# Side-chain replacements in a nanobody against an Mrr-like N-terminal domain protein

The starting design was a 125-residue nanobody modelled against a largely helical face of its target, a restriction system protein Mrr-like N-terminal domain-containing protein from Nitrobacteraceae.

Target sequence: MKFVADRPYAKPEAAAKRLLEYALAIEDSQNRIHVEKVNCPFLFQDKASPAEYGAGIKWLIAEGLIQMHESGGHFTLTEKAKQNVC

Starting nanobody: QLQLQESGPGLVKPSETLSLTCTVSGGSITATGVRWGWIRQPPGKGLEWIGHIDNSGRTDYNPSLENRVTISVDTSKNQFSLKLSSVTAADTAVYYCARSKISFDIGNYHYSDYRGQGTLVTVSS

Predicted structure:
């Protein structure tokens, strides 16, 4: 039985790292990434909240790991994200 | 209360077209600011986003599937649909329809707020 915290993604950095894992696992991650590719598994599979998603995305933007399109519907990974996670 | 319900055949033969319909109740498929989408989960694997369609009929598809995917809307029936052509055993999965919306409260990003209960589609001879 794994230890399960009440809200494992409550901290913005924890949410961001999980979302980045999903983004980096995408085979075409060099192209624009539709947010559904990361938020569907995060919200439905990981059972995280919309607020945790938003905080995670904000963290990724602030750390220069993603560039979010102004529509809020897709983003690209920066070179920092591709180098720093490995 | 918004509800999404998948319907369609549970068994599809290889090389044929997988066809599913999502019936939307408790809300309008033409609502602005939302996208109607499909996701799937193959056995033992993570969720994979397939694509979505908005109220203007604009579609976006997962590039890994885009050559085989069509999503469409029937506004008169308050339904949207998925067609996935040339299926193989790799397309066996639980398929979910979903809605996503943008919310200013969480930073003006789209997120999925409703999902159907899912329907298993098996691709087998």

Structures and the effects of all replacements were computed, not measured. Numbering is sequential along each chain and follows no antibody scheme.

The binder's framework residues Ile39, Leu47 and Trp49 lay along the target from His34 to Gln45. Binder Arg35, His52 and Ser100 converged on target Glu36, while CDR3 reached across to target Pro50, Tyr53 and Ile57.

## Asp60Leu/Tyr114Val

Asp60 in CDR2 rested against target His34, and Tyr114 in CDR3 grazed target Phe44. The mutant was predicted to underperform the starting design. It could not be placed reliably, leaving the cause unresolved.

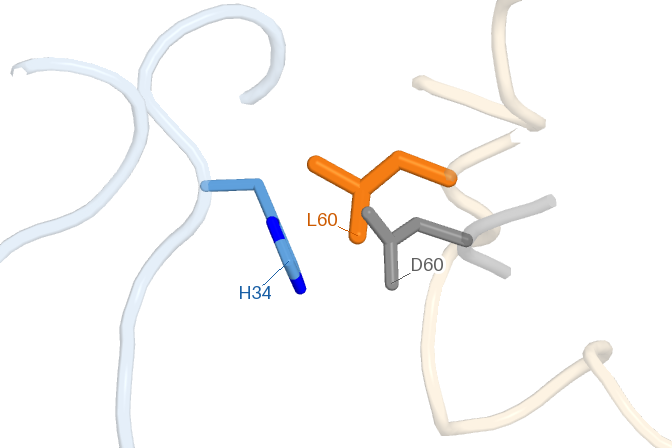
Asp60Leu beside target His34, with the old side chain gray, the new one orange and target residues blue. Here and below, any dashes link polar atoms that lie close in one sampled model; some don't hold up in repeat predictions, and the text doesn't count them.

## Ser112Asp/Tyr114Ala

In CDR3, Ser112 lay against target Phe44, which Tyr114 only brushed. Compared with the start, this mutant was expected to bind more weakly. Its placement was uncertain, but a carboxylate may be poorly accommodated beside that nonpolar ring.

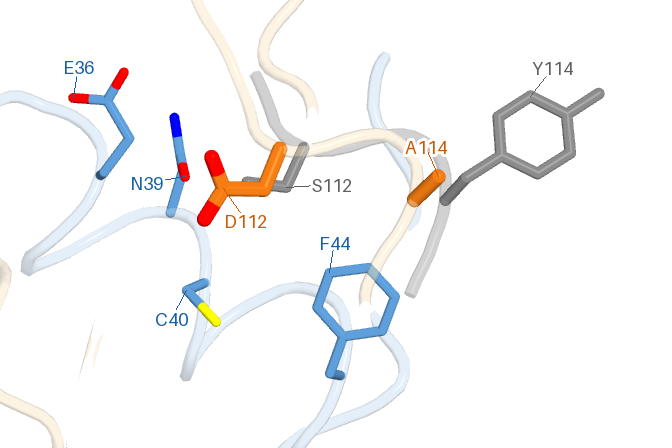
Ser112Asp/Tyr114Ala with target Glu36, Asn39, Cys40 and Phe44.

## Ile106Ser/Tyr109Glu

Ile106 in CDR3 contacted target Pro50, while Tyr109 covered target Ile57, Ile61 and Met68. Per the model, the pair probably impaired recognition. No dependable pose emerged, plausibly because both replacements brought polar groups to hydrophobic surfaces.

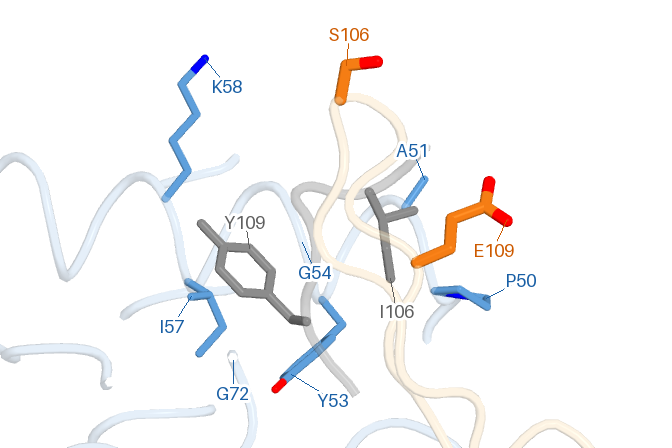
Ile106Ser/Tyr109Glu laid onto the earlier pose, near target Pro50, Tyr53 and Ile57.

## Tyr109Phe/Ser112Asp

This mutant removed the hydroxyl from Tyr109, beside target Ile57, Ile61 and Met68, and charged position 112, beside target Phe44. It fell below the start in the prediction. Its contacts were unresolved; Asp112 was again a suspect, though never tested alone.

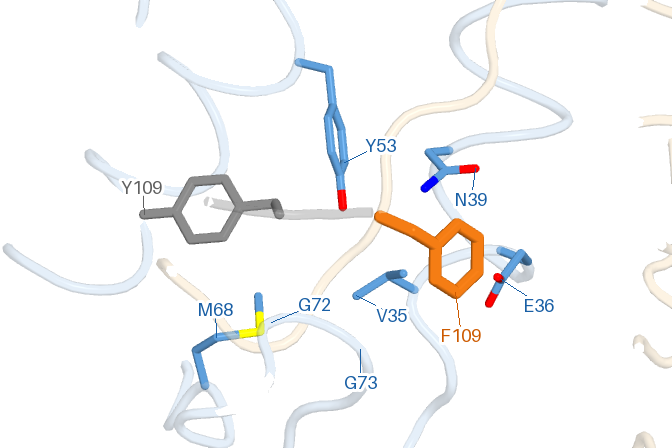
Tyr109Phe laid onto the earlier pose, near target Asn39, Tyr53 and Met68.

## Asn108Gln/Tyr114Thr

In CDR3, Asn108 skimmed the target's Glu70 to Gly72, and Tyr114 its Phe44. Predicted binding was about the same as the start's, and neither replacement was kept. Gln108 grazed target Gly72, Thr114 grazed target Phe44, and binder Tyr111 gained contact with target Asn39. Both replaced side chains appeared peripheral.

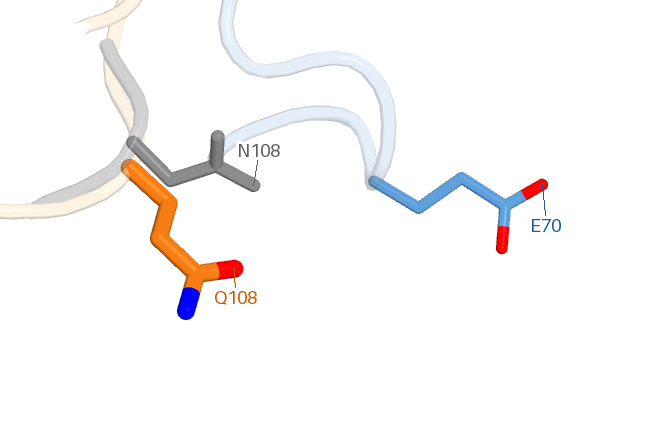
Asn108Gln beside target Glu70.

## Ser100Arg

Ser100 in CDR3 hydrogen-bonded to target Glu36. The model indicated that arginine probably impaired recognition. No reliable pose was found. Despite its complementary charge, arginine may have crowded a site already occupied by binder Arg35 and His52.

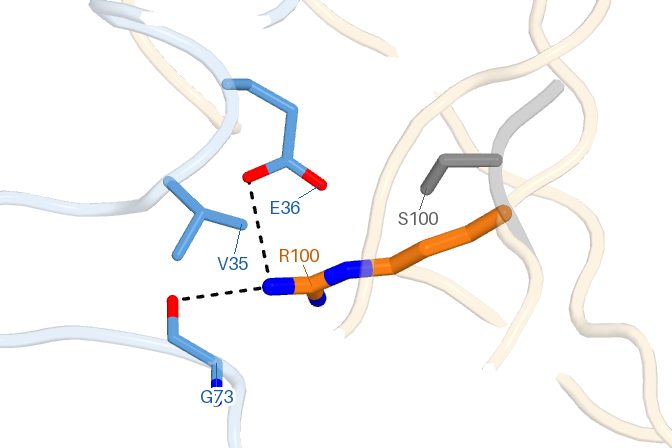
Ser100Arg with target Val35, Glu36 and Gly73.

## Ile106Leu

Ile106, against target Pro50, was exchanged for its isomer. The mutant was predicted to perform like the start and was not retained. Leucine preserved that contact, although binder Ile39 lost its packing against target Phe44. Either aliphatic shape seemed acceptable.

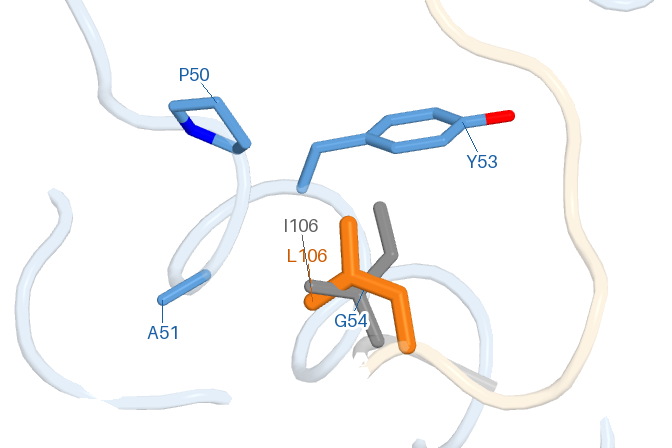
Ile106Leu with target Pro50, Ala51, Tyr53 and Gly54.

## Asn108Gly/Ser112Pro

Asn108 lightly touched the target's Glu70 to Gly72, and Ser112 met target Phe44. This mutant was expected to bind more tightly than the start and became the best design so far. Pro112 contacted both Leu43 and Phe44 of the target, Gly108 stayed marginal, and binder Tyr109 gained target Tyr53. Proline may have added nonpolar surface and rigidity while glycine eased a turn, but their effects were not separated.

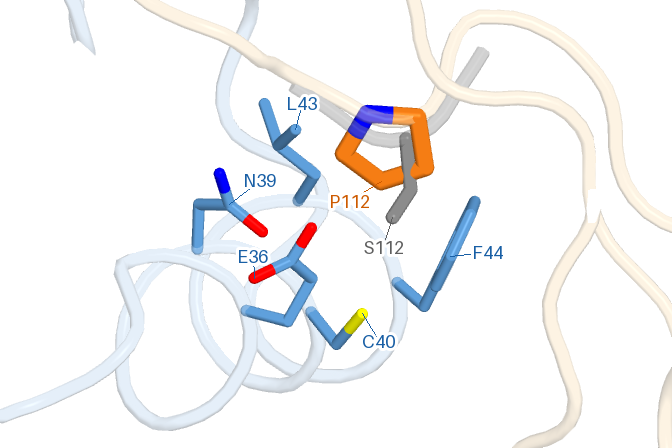
Ser112Pro near target Cys40, Leu43 and Phe44.

## Tyr109Lys

Tyr109 now lay among target Tyr53, Gly54, Ile57, Lys58, Ile61 and Met68. Per the model, lysine probably impaired recognition severely. The mutant lacked a trustworthy pose, suggesting that a slender, charged chain could not substitute for the ring.

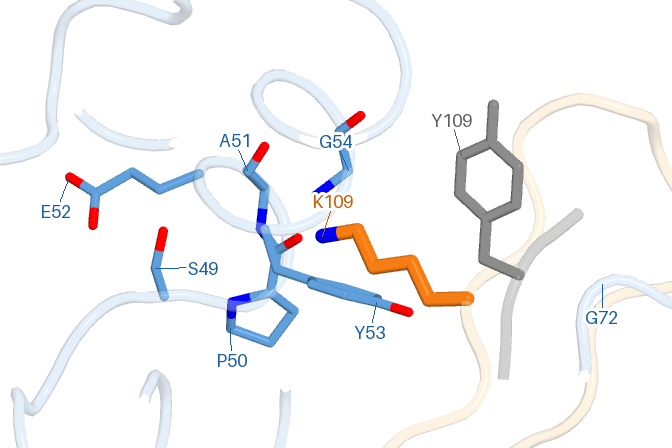
Tyr109Lys laid onto the earlier pose, near target Pro50, Tyr53 and Gly54.

## His110Tyr

His110 in CDR3 hydrogen-bonded through its backbone to target Asn39, Tyr53 and Gly72. The mutant was predicted to far outperform the best design so far and was carried forward. Those bonds persisted, and binder Tyr111 lost contact with target Leu43, so the contacts did not explain the gain.

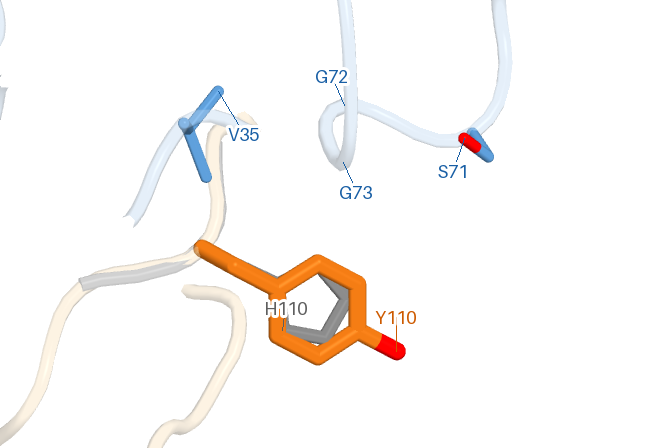
His110Tyr with target Val35, Ser71, Gly72 and Gly73.

## Ile106Asp

Ile106 now rested on target Pro50 and Tyr53. Against the best design so far, the mutant's computed binding was much weaker. Asp106 only brushed target Pro50 and Lys58. Binder residues 111 and 112 gained packing, but Tyr109 lost target Lys58 and Tyr110 lost its bond to target Tyr53. Charge at this hydrophobic contact probably unsettled the loop.

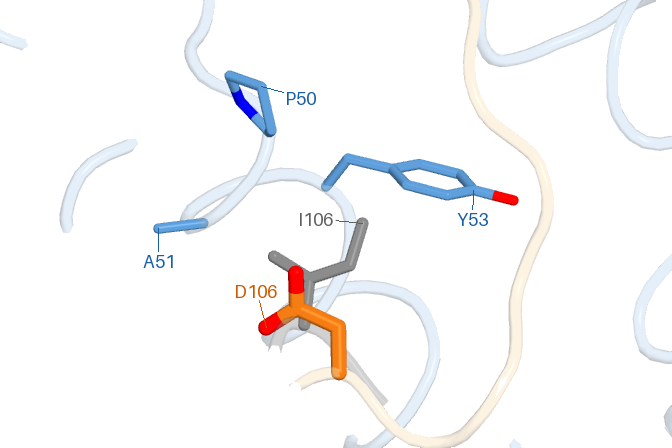
Ile106Asp with target Pro50, Ala51 and Tyr53.

## Arg35Leu

Arg35 in CDR1 formed a salt bridge with target Glu36. In the model, leucine probably caused a large loss of recognition. It scarcely reached the glutamate, and binder Tyr109 and Tyr110 lost interactions with target Tyr53, despite added packing at positions 111 and 112. Losing the charge partner was a likely cause.

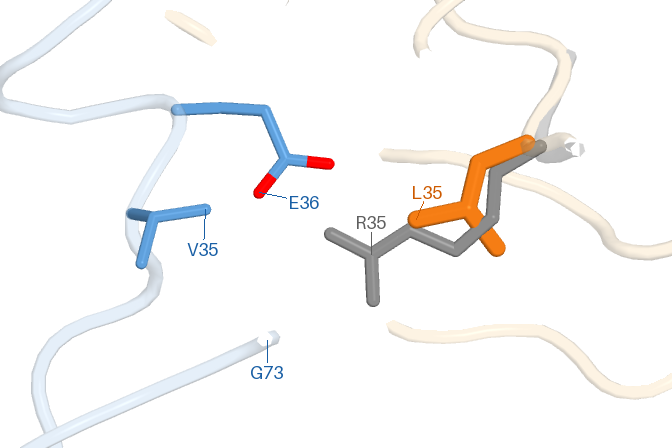
Arg35Leu with target Val35, Glu36 and Gly73.

## Arg35Ser/Ser100Ala

Arg35 paired with target Glu36, which Ser100 by now only grazed. The mutant was predicted to fall far short of the best design so far. It had no convincing placement. Loss of arginine could account for this, although alanine may have contributed.

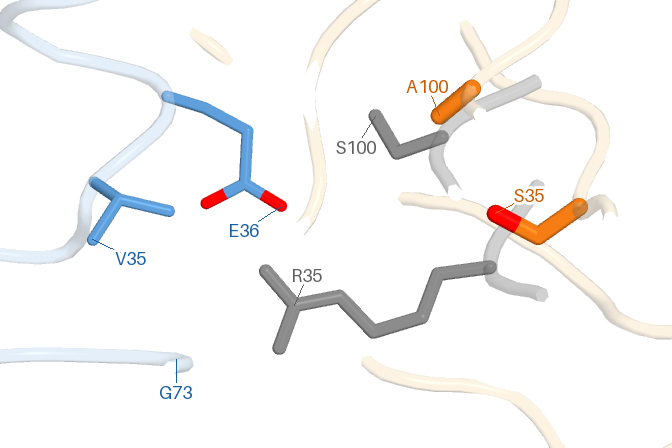
Arg35Ser/Ser100Ala with target Val35, Glu36 and Gly73.

## Ile102Lys

Ile102 in CDR3 made glancing contact with target Ser71. The mutant was expected to bind more tightly than the best design so far and was adopted. Lys102 hydrogen-bonded to that serine's backbone, suggesting that a long donor suited this target loop better than a hydrocarbon.

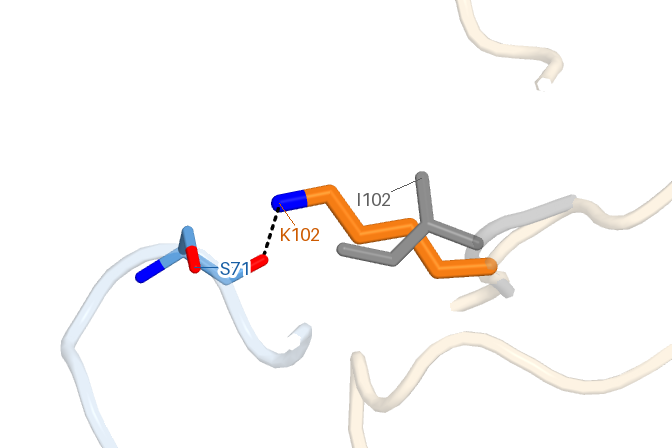
Ile102Lys beside target Ser71.

## Arg35Tyr

In the updated design, Arg35 only skimmed target Glu36 and Gly73. Per the model, tyrosine probably impaired recognition greatly. The pose was unresolved; arginine's charge may have mattered even without a close salt bridge.

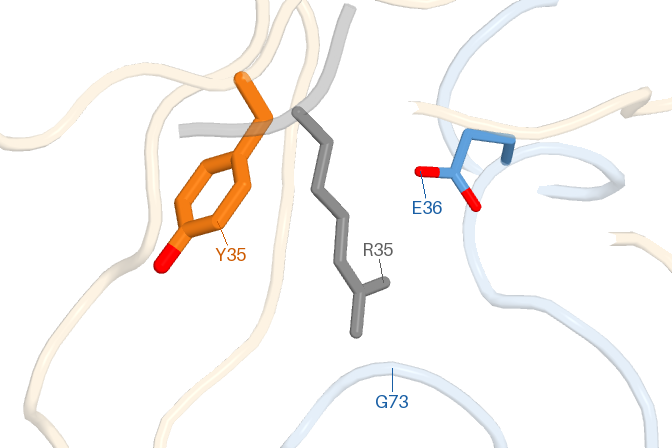
Arg35Tyr with target Glu36 and Gly73.

## Asp60Ser

Asp60 both touched and hydrogen-bonded to target His34. The mutant roughly matched the best design so far in the prediction and was not kept. Serine hardly reached the histidine, implying that this interaction was dispensable.

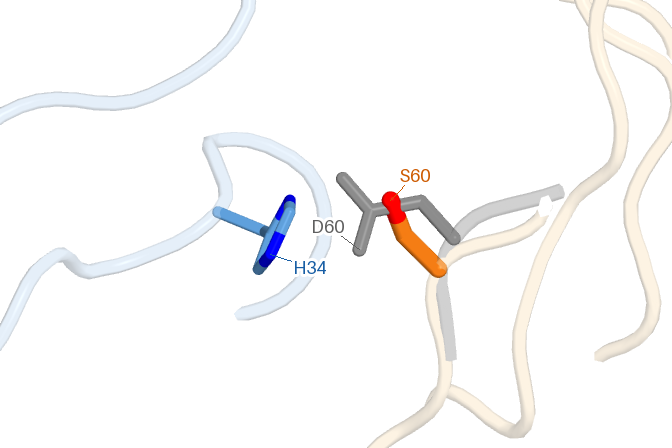
Asp60Ser beside target His34.

## Asp60Asn/Ile106Asp

Asp60 bonded to target His34, and Ile106 lay on target Pro50. Modelled binding was much weaker than for the best design so far. Asn60 kept the packing without the bond, Asp106 merely brushed target Lys58, and binder Tyr110 again lost its bond to target Tyr53. Given its effect alone, Ile106Asp was probably the main cause.

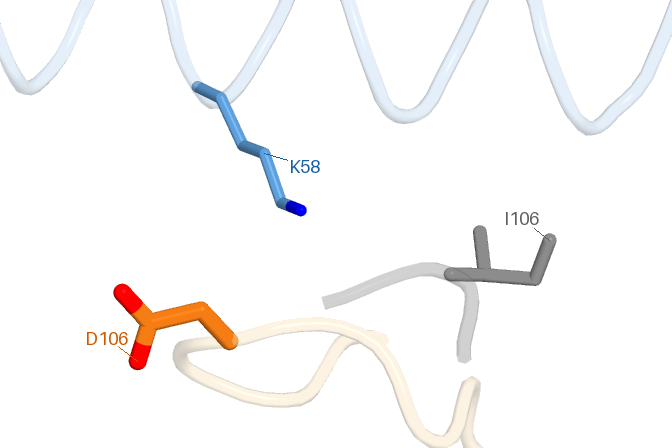
Ile106Asp near target Lys58, with the old binder laid onto the new pose.

## Ser56Arg/Phe104Asp

Neither Ser56 in CDR2 nor Phe104 in CDR3 contacted the target consistently. Per the model, the pair probably enhanced recognition, and both were kept. The new residues also lacked steady contacts, but binder Asp60 gained a salt bridge to target Arg32. The benefit may have been indirect and could not be assigned to either replacement.

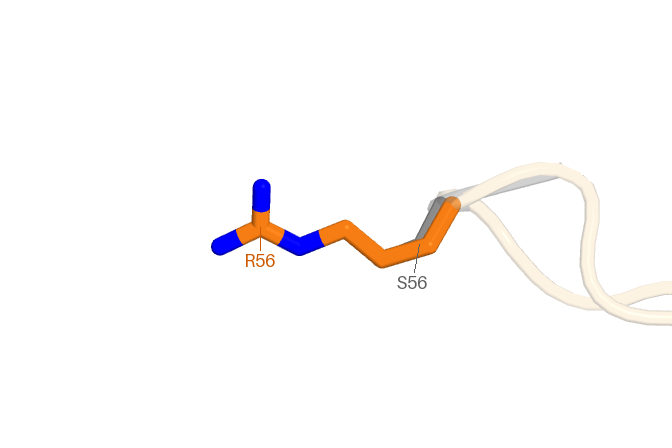
Ser56Arg, with no target residue close enough to be drawn.

## Ser56Arg/Ile102Lys/Phe104Asp/Asn108Gly/His110Tyr/Ser112Pro

The best design overall combined these replacements. It ranked far above the start and had a confidently predicted interface.

Final nanobody: QLQLQESGPGLVKPSETLSLTCTVSGGSITATGVRWGWIRQPPGKGLEWIGHIDNRGRTDYNPSLENRVTISVDTSKNQFSLKLSSVTAADTAVYYCARSKKSDDIGGYYYPDYRGQGTLVTVSS

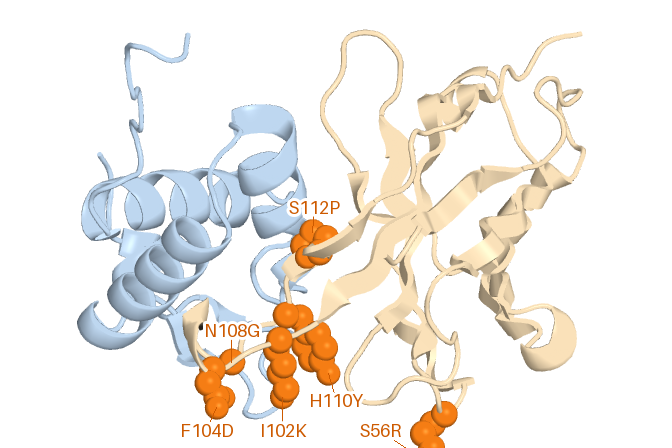
The final complex, with the target pale blue, the binder pale orange and side chains differing from the start as orange spheres.

The predictions favor a hydrophobic CDR3 against the target's helices: isoleucine or leucine at 106 on target Pro50, Tyr109 over target Ile57, Ile61 and Met68, and Tyr111 by target Tyr53. They also favor Pro112 on target Leu43 and Phe44, tested only together with Gly108. Binder Ile39, Leu47, Trp49 and Arg115 supply framework packing but were never varied.

Around this core, the preferred binder has Arg35 near target Glu36, Lys102 reaching the backbone of target Ser71, and Tyr110 with its backbone bonds intact, along with the Arg56/Asp104 pair. The predictions argue against replacing Arg35 or introducing Arg100, Asp106 or a charge at 109, and, less certainly, against Asp112.